Mutating a nanobody against Arabidopsis beta-galactosidase 14

The target is the SUEL-type lectin domain of beta-galactosidase 14 from Arabidopsis thaliana.

Target sequence: KDMRLKAVMRCPPEKQMVEVQFASFGDPTGTCGNFTMGKCSASKSKEVVEKECLGRNYCSIVVARETFGDKGCPEIVKTLAVQVKCE

Starting nanobody, numbered sequentially along the chain: QLQLQESGPGLVKPSETLSLTCTVSGGSISDVYYFWSWIRQPPGKGLEWIGHINFNGNTRYNPSLKNRVTISVDTSKNQFSLKLSSVTAADTAVYYCAREIIKNRRIDSRGQGTLVTVSS

Co-folded model of the target and the binder:
């Protein structure tokens, strides 16, 4: 069993993810529709999410520094915030 | 310069399967921002969208055709393909492959097309 923390994104049936509207692995704040990026955001956050999720109904991303190739802000526990558009 | 080229038989017998391949050059089929689409135009009629696929194999099909359509992708060959089963004379058309922008569903590049005739 995979015990790693994952972020799961899913569209309604028959829709696909067509745009990543927000993505930050780091220190984002806020809630859906109102996310803001902190100072510790991994520079590849959006690219990683786009590669995994665009064109799909469902995607799953392991929430870890290795996934984002990230070494910044080593003293904090990073989190991932993602907002996508389905159509 | 992106180019798309359709290939496959131009004549198919009724009840058989129409099979076409699109070869993409001057760009990568693995680009995350695009769907790869099949469209057709029957003689004297408008364009009809058949379906699309992304590089991960995720597909969407025209509901009127979906029971007969399979679209597949081979990223190692930079190609995607169409199979349309159980064809009739109504499936005679010029078939185009195309690149479709995921964000807005617009076609930004299209092949020259290949005529497929369904005839005994």
């Amino acid at each position: 069993k995979d015990m790693r923390l994952k972020a799961v994104m899913r569209c309604p049936p028959e829709k696909q993810m067509v745009e990543v509207q927000f993505a930050s692995f780091g220190d984002p704040t806020g809630t859906c529709g109102n996310f803001t990026m902190g100072k510790c955001s991994a520079s590849k956050s959006k690219e990683v999410v786009e590669k995994e999720c665009l064109g799909r109904n469902y995607c799953s991303i392991v929430v870890a520094r290795e996934t984002f190739g990230d070494k910044g802000c080593p003293e904090i526990v990073k989190t991932l915030a993602v907002q996508v558009k389905c159509e | 310069q992106l180019q798309l080229q359709e290939s496959g038989p131009g004549l198919v017998k009724p009840s058989e399967t129409l099979s076409l391949t699109c070869t993409v050059s001057g760009g990568s089929i693995s680009d995350v921002y695009y769907f790869w689409s099949w469209i057709r135009q029957p003689p004297g009629k408008g364009l009809e969208w058949i379906g699309h696929i992304n590089f991960n194999g995720n597909t969407r099909y025209n509901p009127s055709l979906k029971n007969r359509v399979t679209i597949s992708v081979d990223t190692s060959k930079n190609q995607f393909s169409l199979k349309l089963s159980s064809v009739t004379a109504a499936d005679t058309a010029v078939y185009y492959c195309a690149r479709e922008i995921i964000k807005n569903r617009r076609i930004d590049s299209r092949g020259q097309g290949t005529l497929v005739t369904v005839s005994s």

All structures and binding effects here are inferred by computation rather than measured.

1. Problem: Is the Y33H+K103R variant a poorer binder than the starting design? Solution: Yes, it is predicted to be poorer. CDR1 trades a tyrosine for a smaller ring, while CDR3 keeps its positive charge. Neither design can be placed reliably on the target, so contacts cannot explain the loss. The start remains the working design.

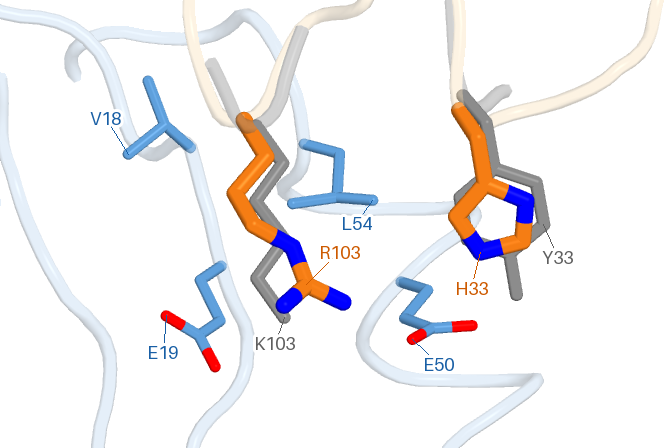
Y33H+K103R near target Val18, Glu19, Glu50 and Leu54, with old side chains gray, new ones orange and target residues blue. Throughout, dashed lines are the polar contacts of just the one model drawn; the text follows the consensus of the predictions, so the two can differ.

2. Problem: Would dropping N58H+I102G from the panel mean missing a better binder? Solution: No, predicted binding declines. CDR2 gains a ring and CDR3 loses a hydrophobic side chain, but the binding geometry is uncertain and neither mutation can be singled out.

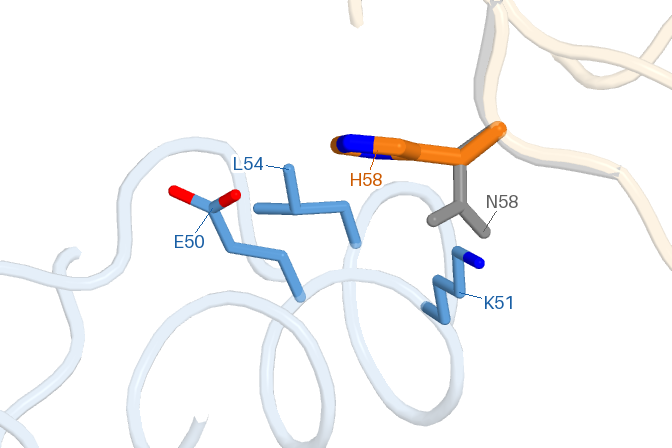
N58H near target Glu50, Lys51 and Leu54, with the old binder laid onto the new pose.

3. Problem: Does N58R make the binder stickier? Solution: No, it is modelled as less sticky. A long, positive side chain seems to suit this CDR2 position less than asparagine does, though no dependable structure shows why.

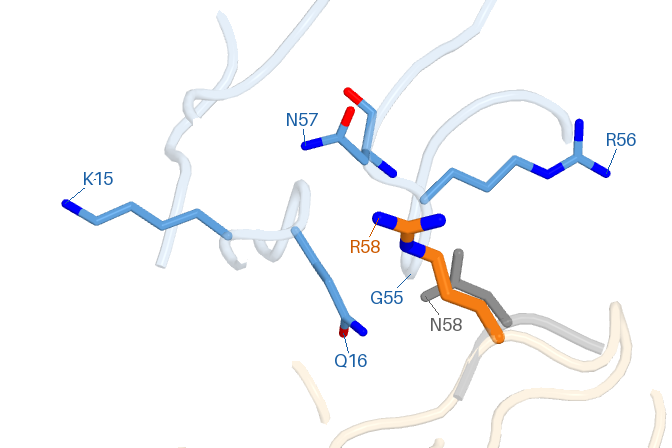
N58R near target Gln16, Gly55 and Arg56.

4. Problem: With N56E+N58L, is binding tightened or loosened? Solution: Loosened, going by the prediction. Two neutral CDR2 amides give way to an acid and a hydrophobic group, and the binder's placement stays unresolved.

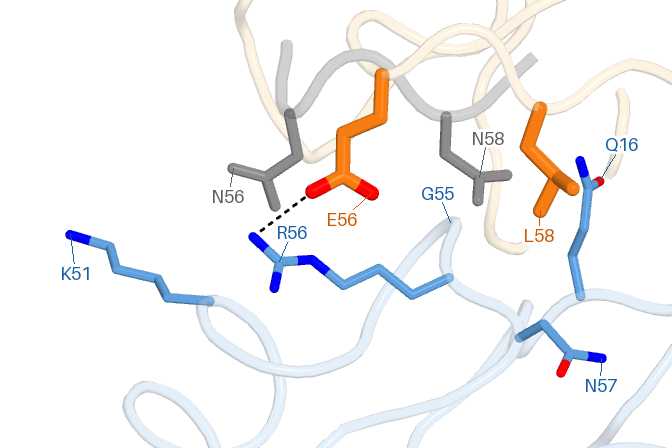
N56E+N58L near target Gln16, Lys51 and Arg56.

5. Problem: What happens when the binder carries N58H+K103R? Solution: Binding is expected to deteriorate. Both mutations have appeared in other losing pairs, but without a lone test or trustworthy contacts, their separate effects are unknown.

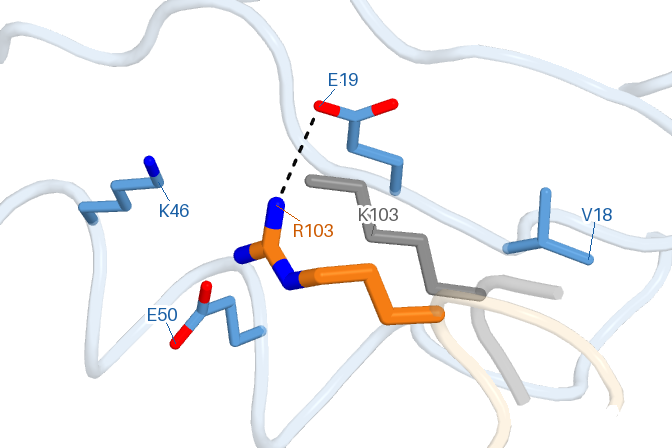
K103R near target Val18, Glu19 and Glu50.

6. Problem: Should N54R be considered a gain-of-binding variant? Solution: No, its computed effect is about neutral. Added length and charge at this CDR2 position leave the binder without a settled pose, and the mutation is not kept.

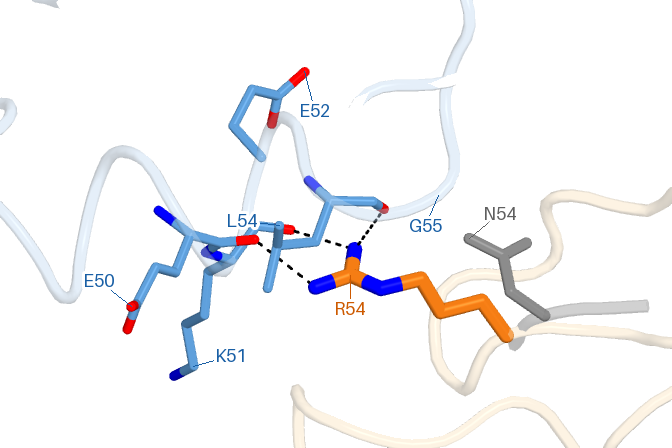
N54R near target Lys51, Leu54 and Gly55.

7. Problem: Is T59N a poorer binder than the working design? Solution: No, it is predicted to be roughly equivalent. One small polar CDR2 residue replaces another, the complex remains ill defined, and binder Thr59 stays.

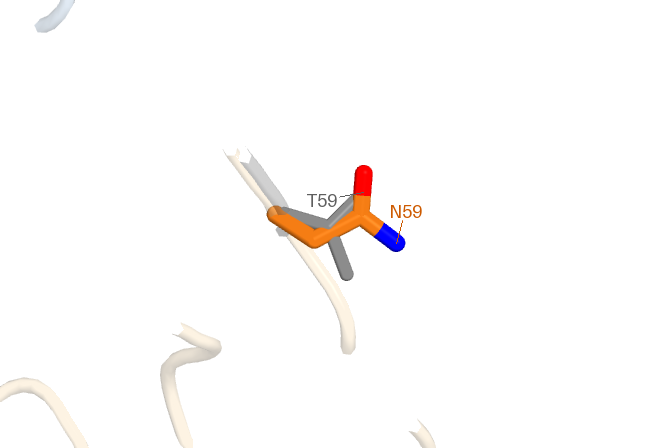
T59N, with no target residue close enough to be drawn.

8. Problem: Would discarding F35K mean missing a better binder? Solution: No, modelled binding declines. An aromatic CDR1 side chain becomes flexible and charged. This may remove useful packing surface, although no reliable pose confirms it.

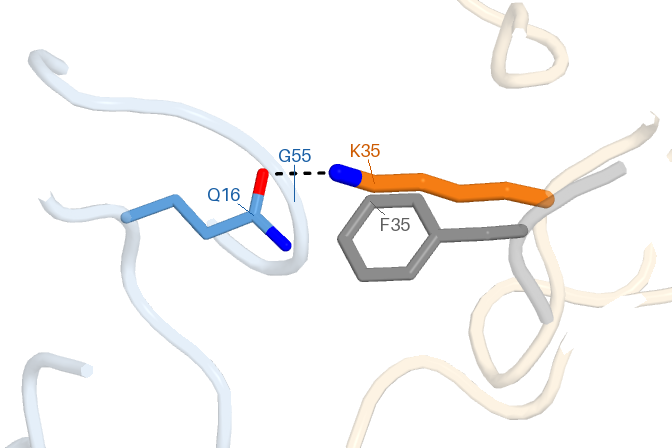
F35K near target Gln16 and Gly55.

9. Problem: Does Y33G+N58H make the binder stickier? Solution: No, it is predicted to be less sticky. CDR1 loses an aromatic ring as CDR2 gains one, and the contacts are too uncertain to say which matters.

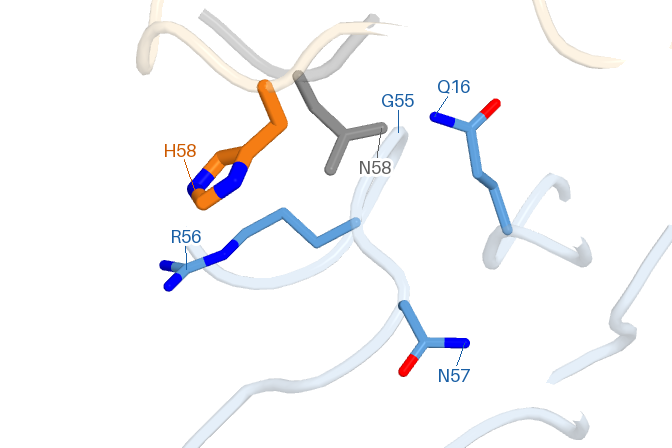
N58H near target Gln16, Gly55 and Arg56.

10. Problem: With N58R+K103R, is binding tightened or loosened? Solution: Loosened, by the computation. No clear pose emerges, but the result agrees with N58R alone, which the extra CDR3 arginine does not rescue.

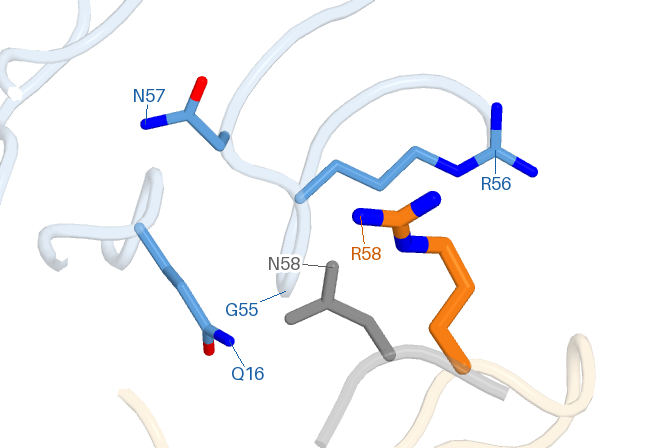
N58R near target Gln16, Arg56 and Asn57.

11. Problem: What happens when the binder carries N56W+I102N? Solution: Predicted binding deteriorates. CDR2 gains a bulky ring and a hydrophobic CDR3 position turns polar. With no credible placement, the cause stays open.

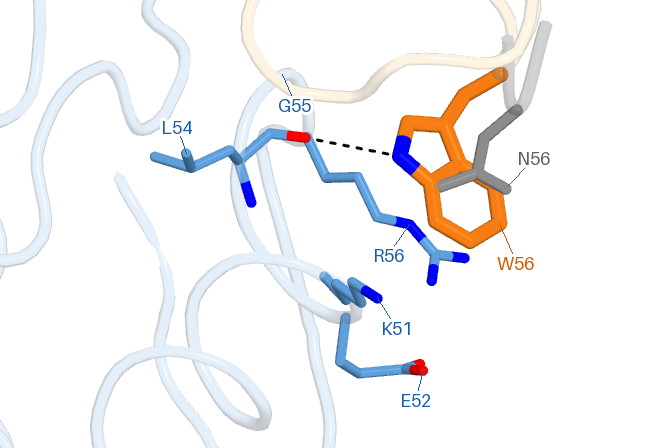
N56W near target Lys51, Glu52 and Arg56.

12. Problem: Should R60K be considered a gain-of-binding variant? Solution: Yes, though the predicted gain is slight. The binder now takes a well-defined pose, in which Lys60 of CDR2 hydrogen-bonds to the backbone of target Glu14 and rests against target Gln16. Lysine keeps arginine's charge with a smaller tip, which may fit better where this target loop meets a strand. R60K enters the working design.

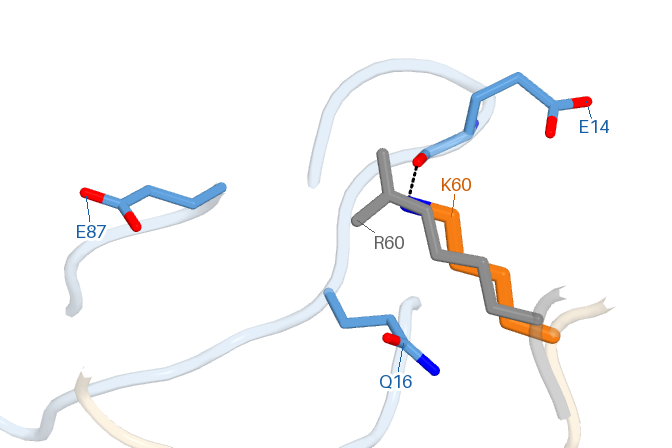
R60K near target Glu14, Gln16 and Glu87.

13. Problem: Is N58G+I102M a poorer binder than the working design? Solution: No, it is predicted to be better. Binder Asn58 lies against target Arg56, whereas Gly58 only grazes target Gln16 and Gly55. In CDR3, Ile102 contacts target Val18, and the longer, flexible Met102 also reaches target Leu54 and Gly55. Elsewhere, binder Phe35 gains packing with target Val18, binder Asn54 meets target Gly55, and binder Asn56 hydrogen-bonds to the backbone of target Lys51. Binder Lys60 loses its bond to target Glu14. Glycine may let CDR2 settle, and methionine may cover the hydrophobic patch better, but neither is tested alone. Both are carried forward.

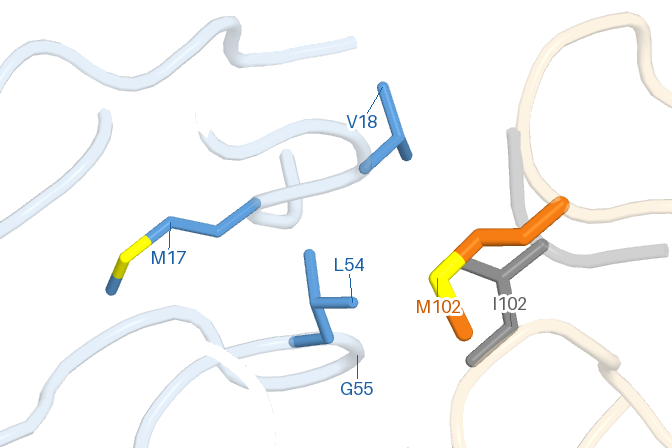
I102M near target Val18, Leu54 and Gly55.

14. Problem: Would dropping G58L+K60E mean missing a better binder? Solution: No, predicted binding declines sharply. The working design has Gly58 brushing target Gln16 and Gly55, and Lys60 leaning on that same glutamine, while the variant has no dependable pose at all. Leucine may crowd the interface, and glutamate may be repelled by target Glu14 and Glu87. Either could be responsible, and neither is kept.

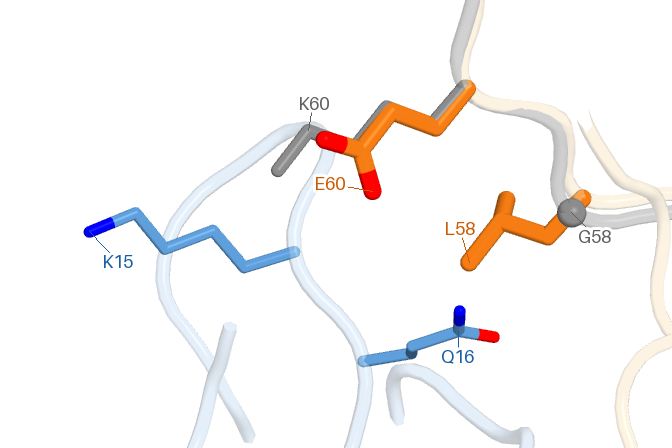
G58L+K60E near target Lys15 and Gln16, with the old binder laid onto the new pose.

15. Problem: Does F55Q make the binder stickier? Solution: No, it is modelled as about equally sticky. At this CDR2 position, phenylalanine and glutamine both just skim target Lys51, suggesting that the ring contributes little. Binder Lys60 regains its bond to the backbone of target Glu14, while the backbone of binder Thr59 loses its bond to target Gln16. The working design is unchanged.

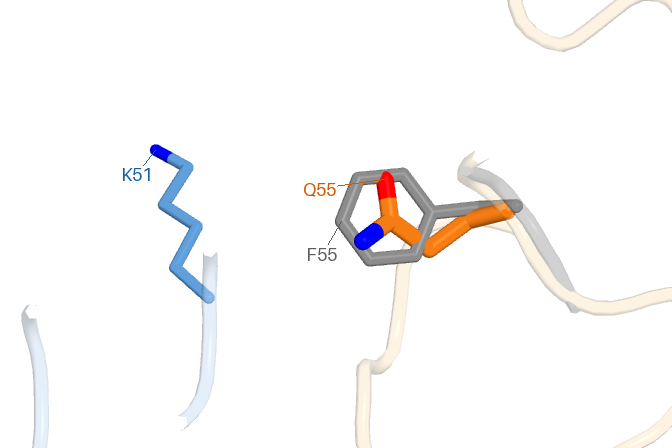
F55Q near target Lys51.

16. Problem: With N54A+F55Q, is binding tightened or loosened? Solution: Greatly tightened, according to the prediction. Binder Asn54 hydrogen-bonds to the backbone of target Leu54; Ala54 gives up that bond but still sits against target Gly55. Binder Gln55 now bonds to the backbone of target Lys51. Binder Asn56 adds hydrogen bonds to the backbone of target Glu52 and Leu54, and its own backbone bonds to target Arg56. Binder Phe35 loses its packing with target Val18. Since F55Q alone is neutral, the gain seems to need N54A, by itself or together with glutamine. Alanine may free the backbone at the end of the target helix for binder Asn56, whose amide suits exposed carbonyls. Both mutations join the working design.

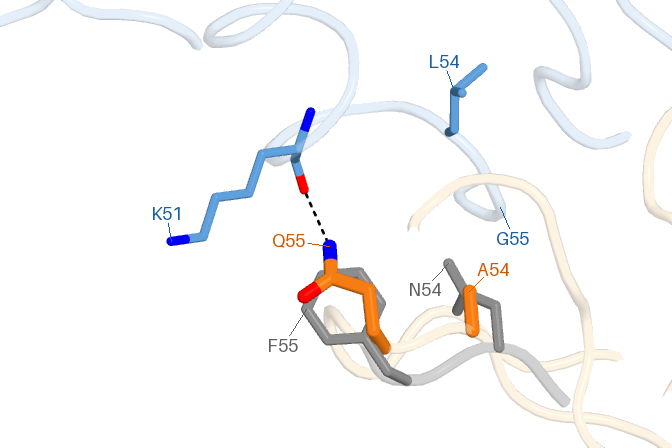
N54A+F55Q near target Lys51, Leu54 and Gly55.

17. Problem: What happens when the binder carries N56D+M102L? Solution: Binding is expected to deteriorate severely. Binder Asp56 stays against target Arg56 and forms a salt bridge with it, but loses the hydrogen bonds that Asn56 makes. Aspartate cannot donate to backbone carbonyls, which plausibly explains much of the loss. However, binder Leu102 also lacks methionine's contact with target Gly55, so the blame is not isolated. Binder Gln55 loses its bond to target Lys51, and binder Lys60 lets go of target Glu14 and Gln16, although binder Phe35 regains target Val18. The variant is set aside.

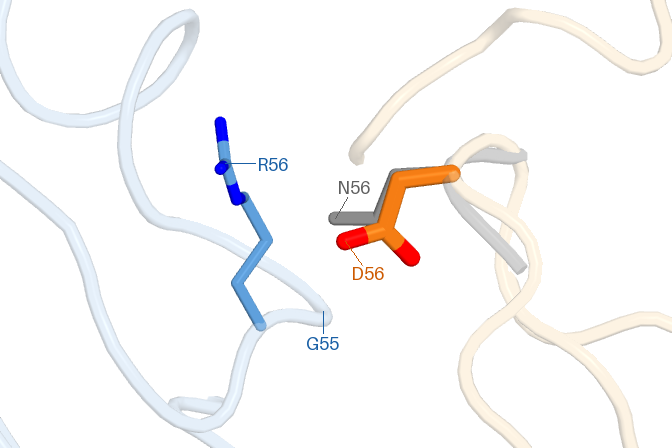
N56D near target Gly55 and Arg56, with the old binder laid onto the new pose.

18. Problem: Should E100A+M102I be considered a gain-of-binding variant? Solution: No, computed binding is about level. In CDR3, neither Glu100 nor Ala100 makes lasting contact with the target. Binder Ile102 still covers target Val18 and Leu54 but misses target Gly55. Packing also lapses between binder Val32 and target Leu54, and between binder Ala54 and target Gly55. These contacts may be dispensable, or E100A may offset their loss. The working design stays.

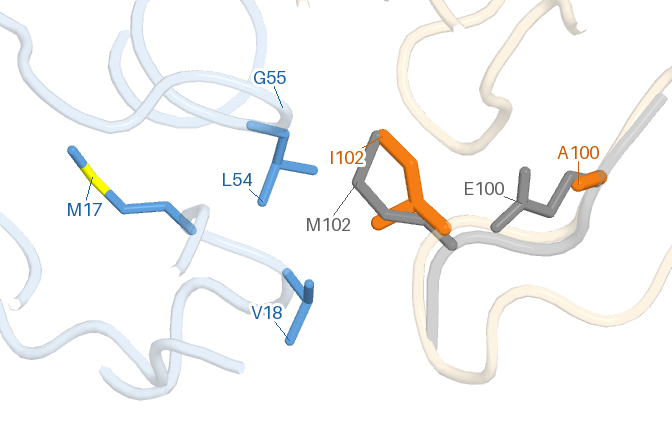
E100A+M102I near target Val18, Leu54 and Gly55.

The best design overall carries N54A+F55Q+N58G+R60K+I102M. It has a confidently modelled interface and is predicted to bind far better than the start.

Final sequence: QLQLQESGPGLVKPSETLSLTCTVSGGSISDVYYFWSWIRQPPGKGLEWIGHIAQNGGTKYNPSLKNRVTISVDTSKNQFSLKLSSVTAADTAVYYCAREIMKNRRIDSRGQGTLVTVSS

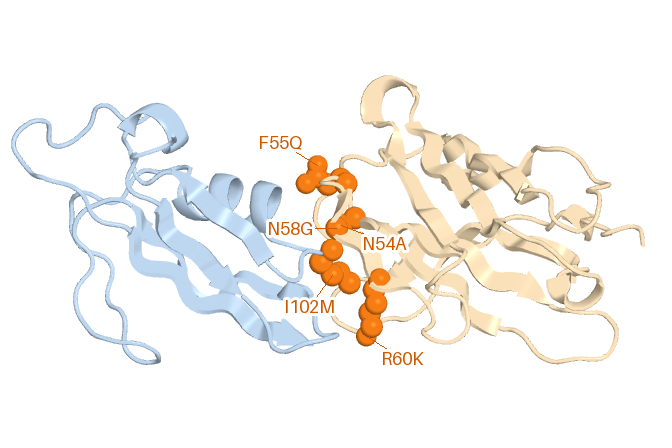
The whole final complex, with the target pale blue, the binder pale orange and side chains that differ from the start as orange spheres.

The predictions favor a binder whose CDR2 hydrogen-bonds to the target backbone around the end of the helix. Neutral amides suit this job: binder Gln55 engages target Lys51, and binder Asn56 engages target Lys51, Glu52 and Leu54. Small binder residues, Ala54 and Gly58, flank them. Binder Lys60 reaches the backbone of target Glu14, while binder Phe35, His52 and the Thr59 backbone join it around target Gln16.

The models also favor hydrophobic cover for target Val18 and Leu54, from methionine or perhaps isoleucine at binder position 102. Binder Val32 and Tyr33 help cover target Leu54, the tyrosine also bonds to target Glu50, and binder Lys103 rests on target Glu19.

In the binder, the predictions argue against lysine at 35 and arginine at 58. Less directly, from paired mutations, they discourage other bulky residues at 58, an acid at 56 or 60, tryptophan at 56, loss of Tyr33, and glycine or asparagine at 102.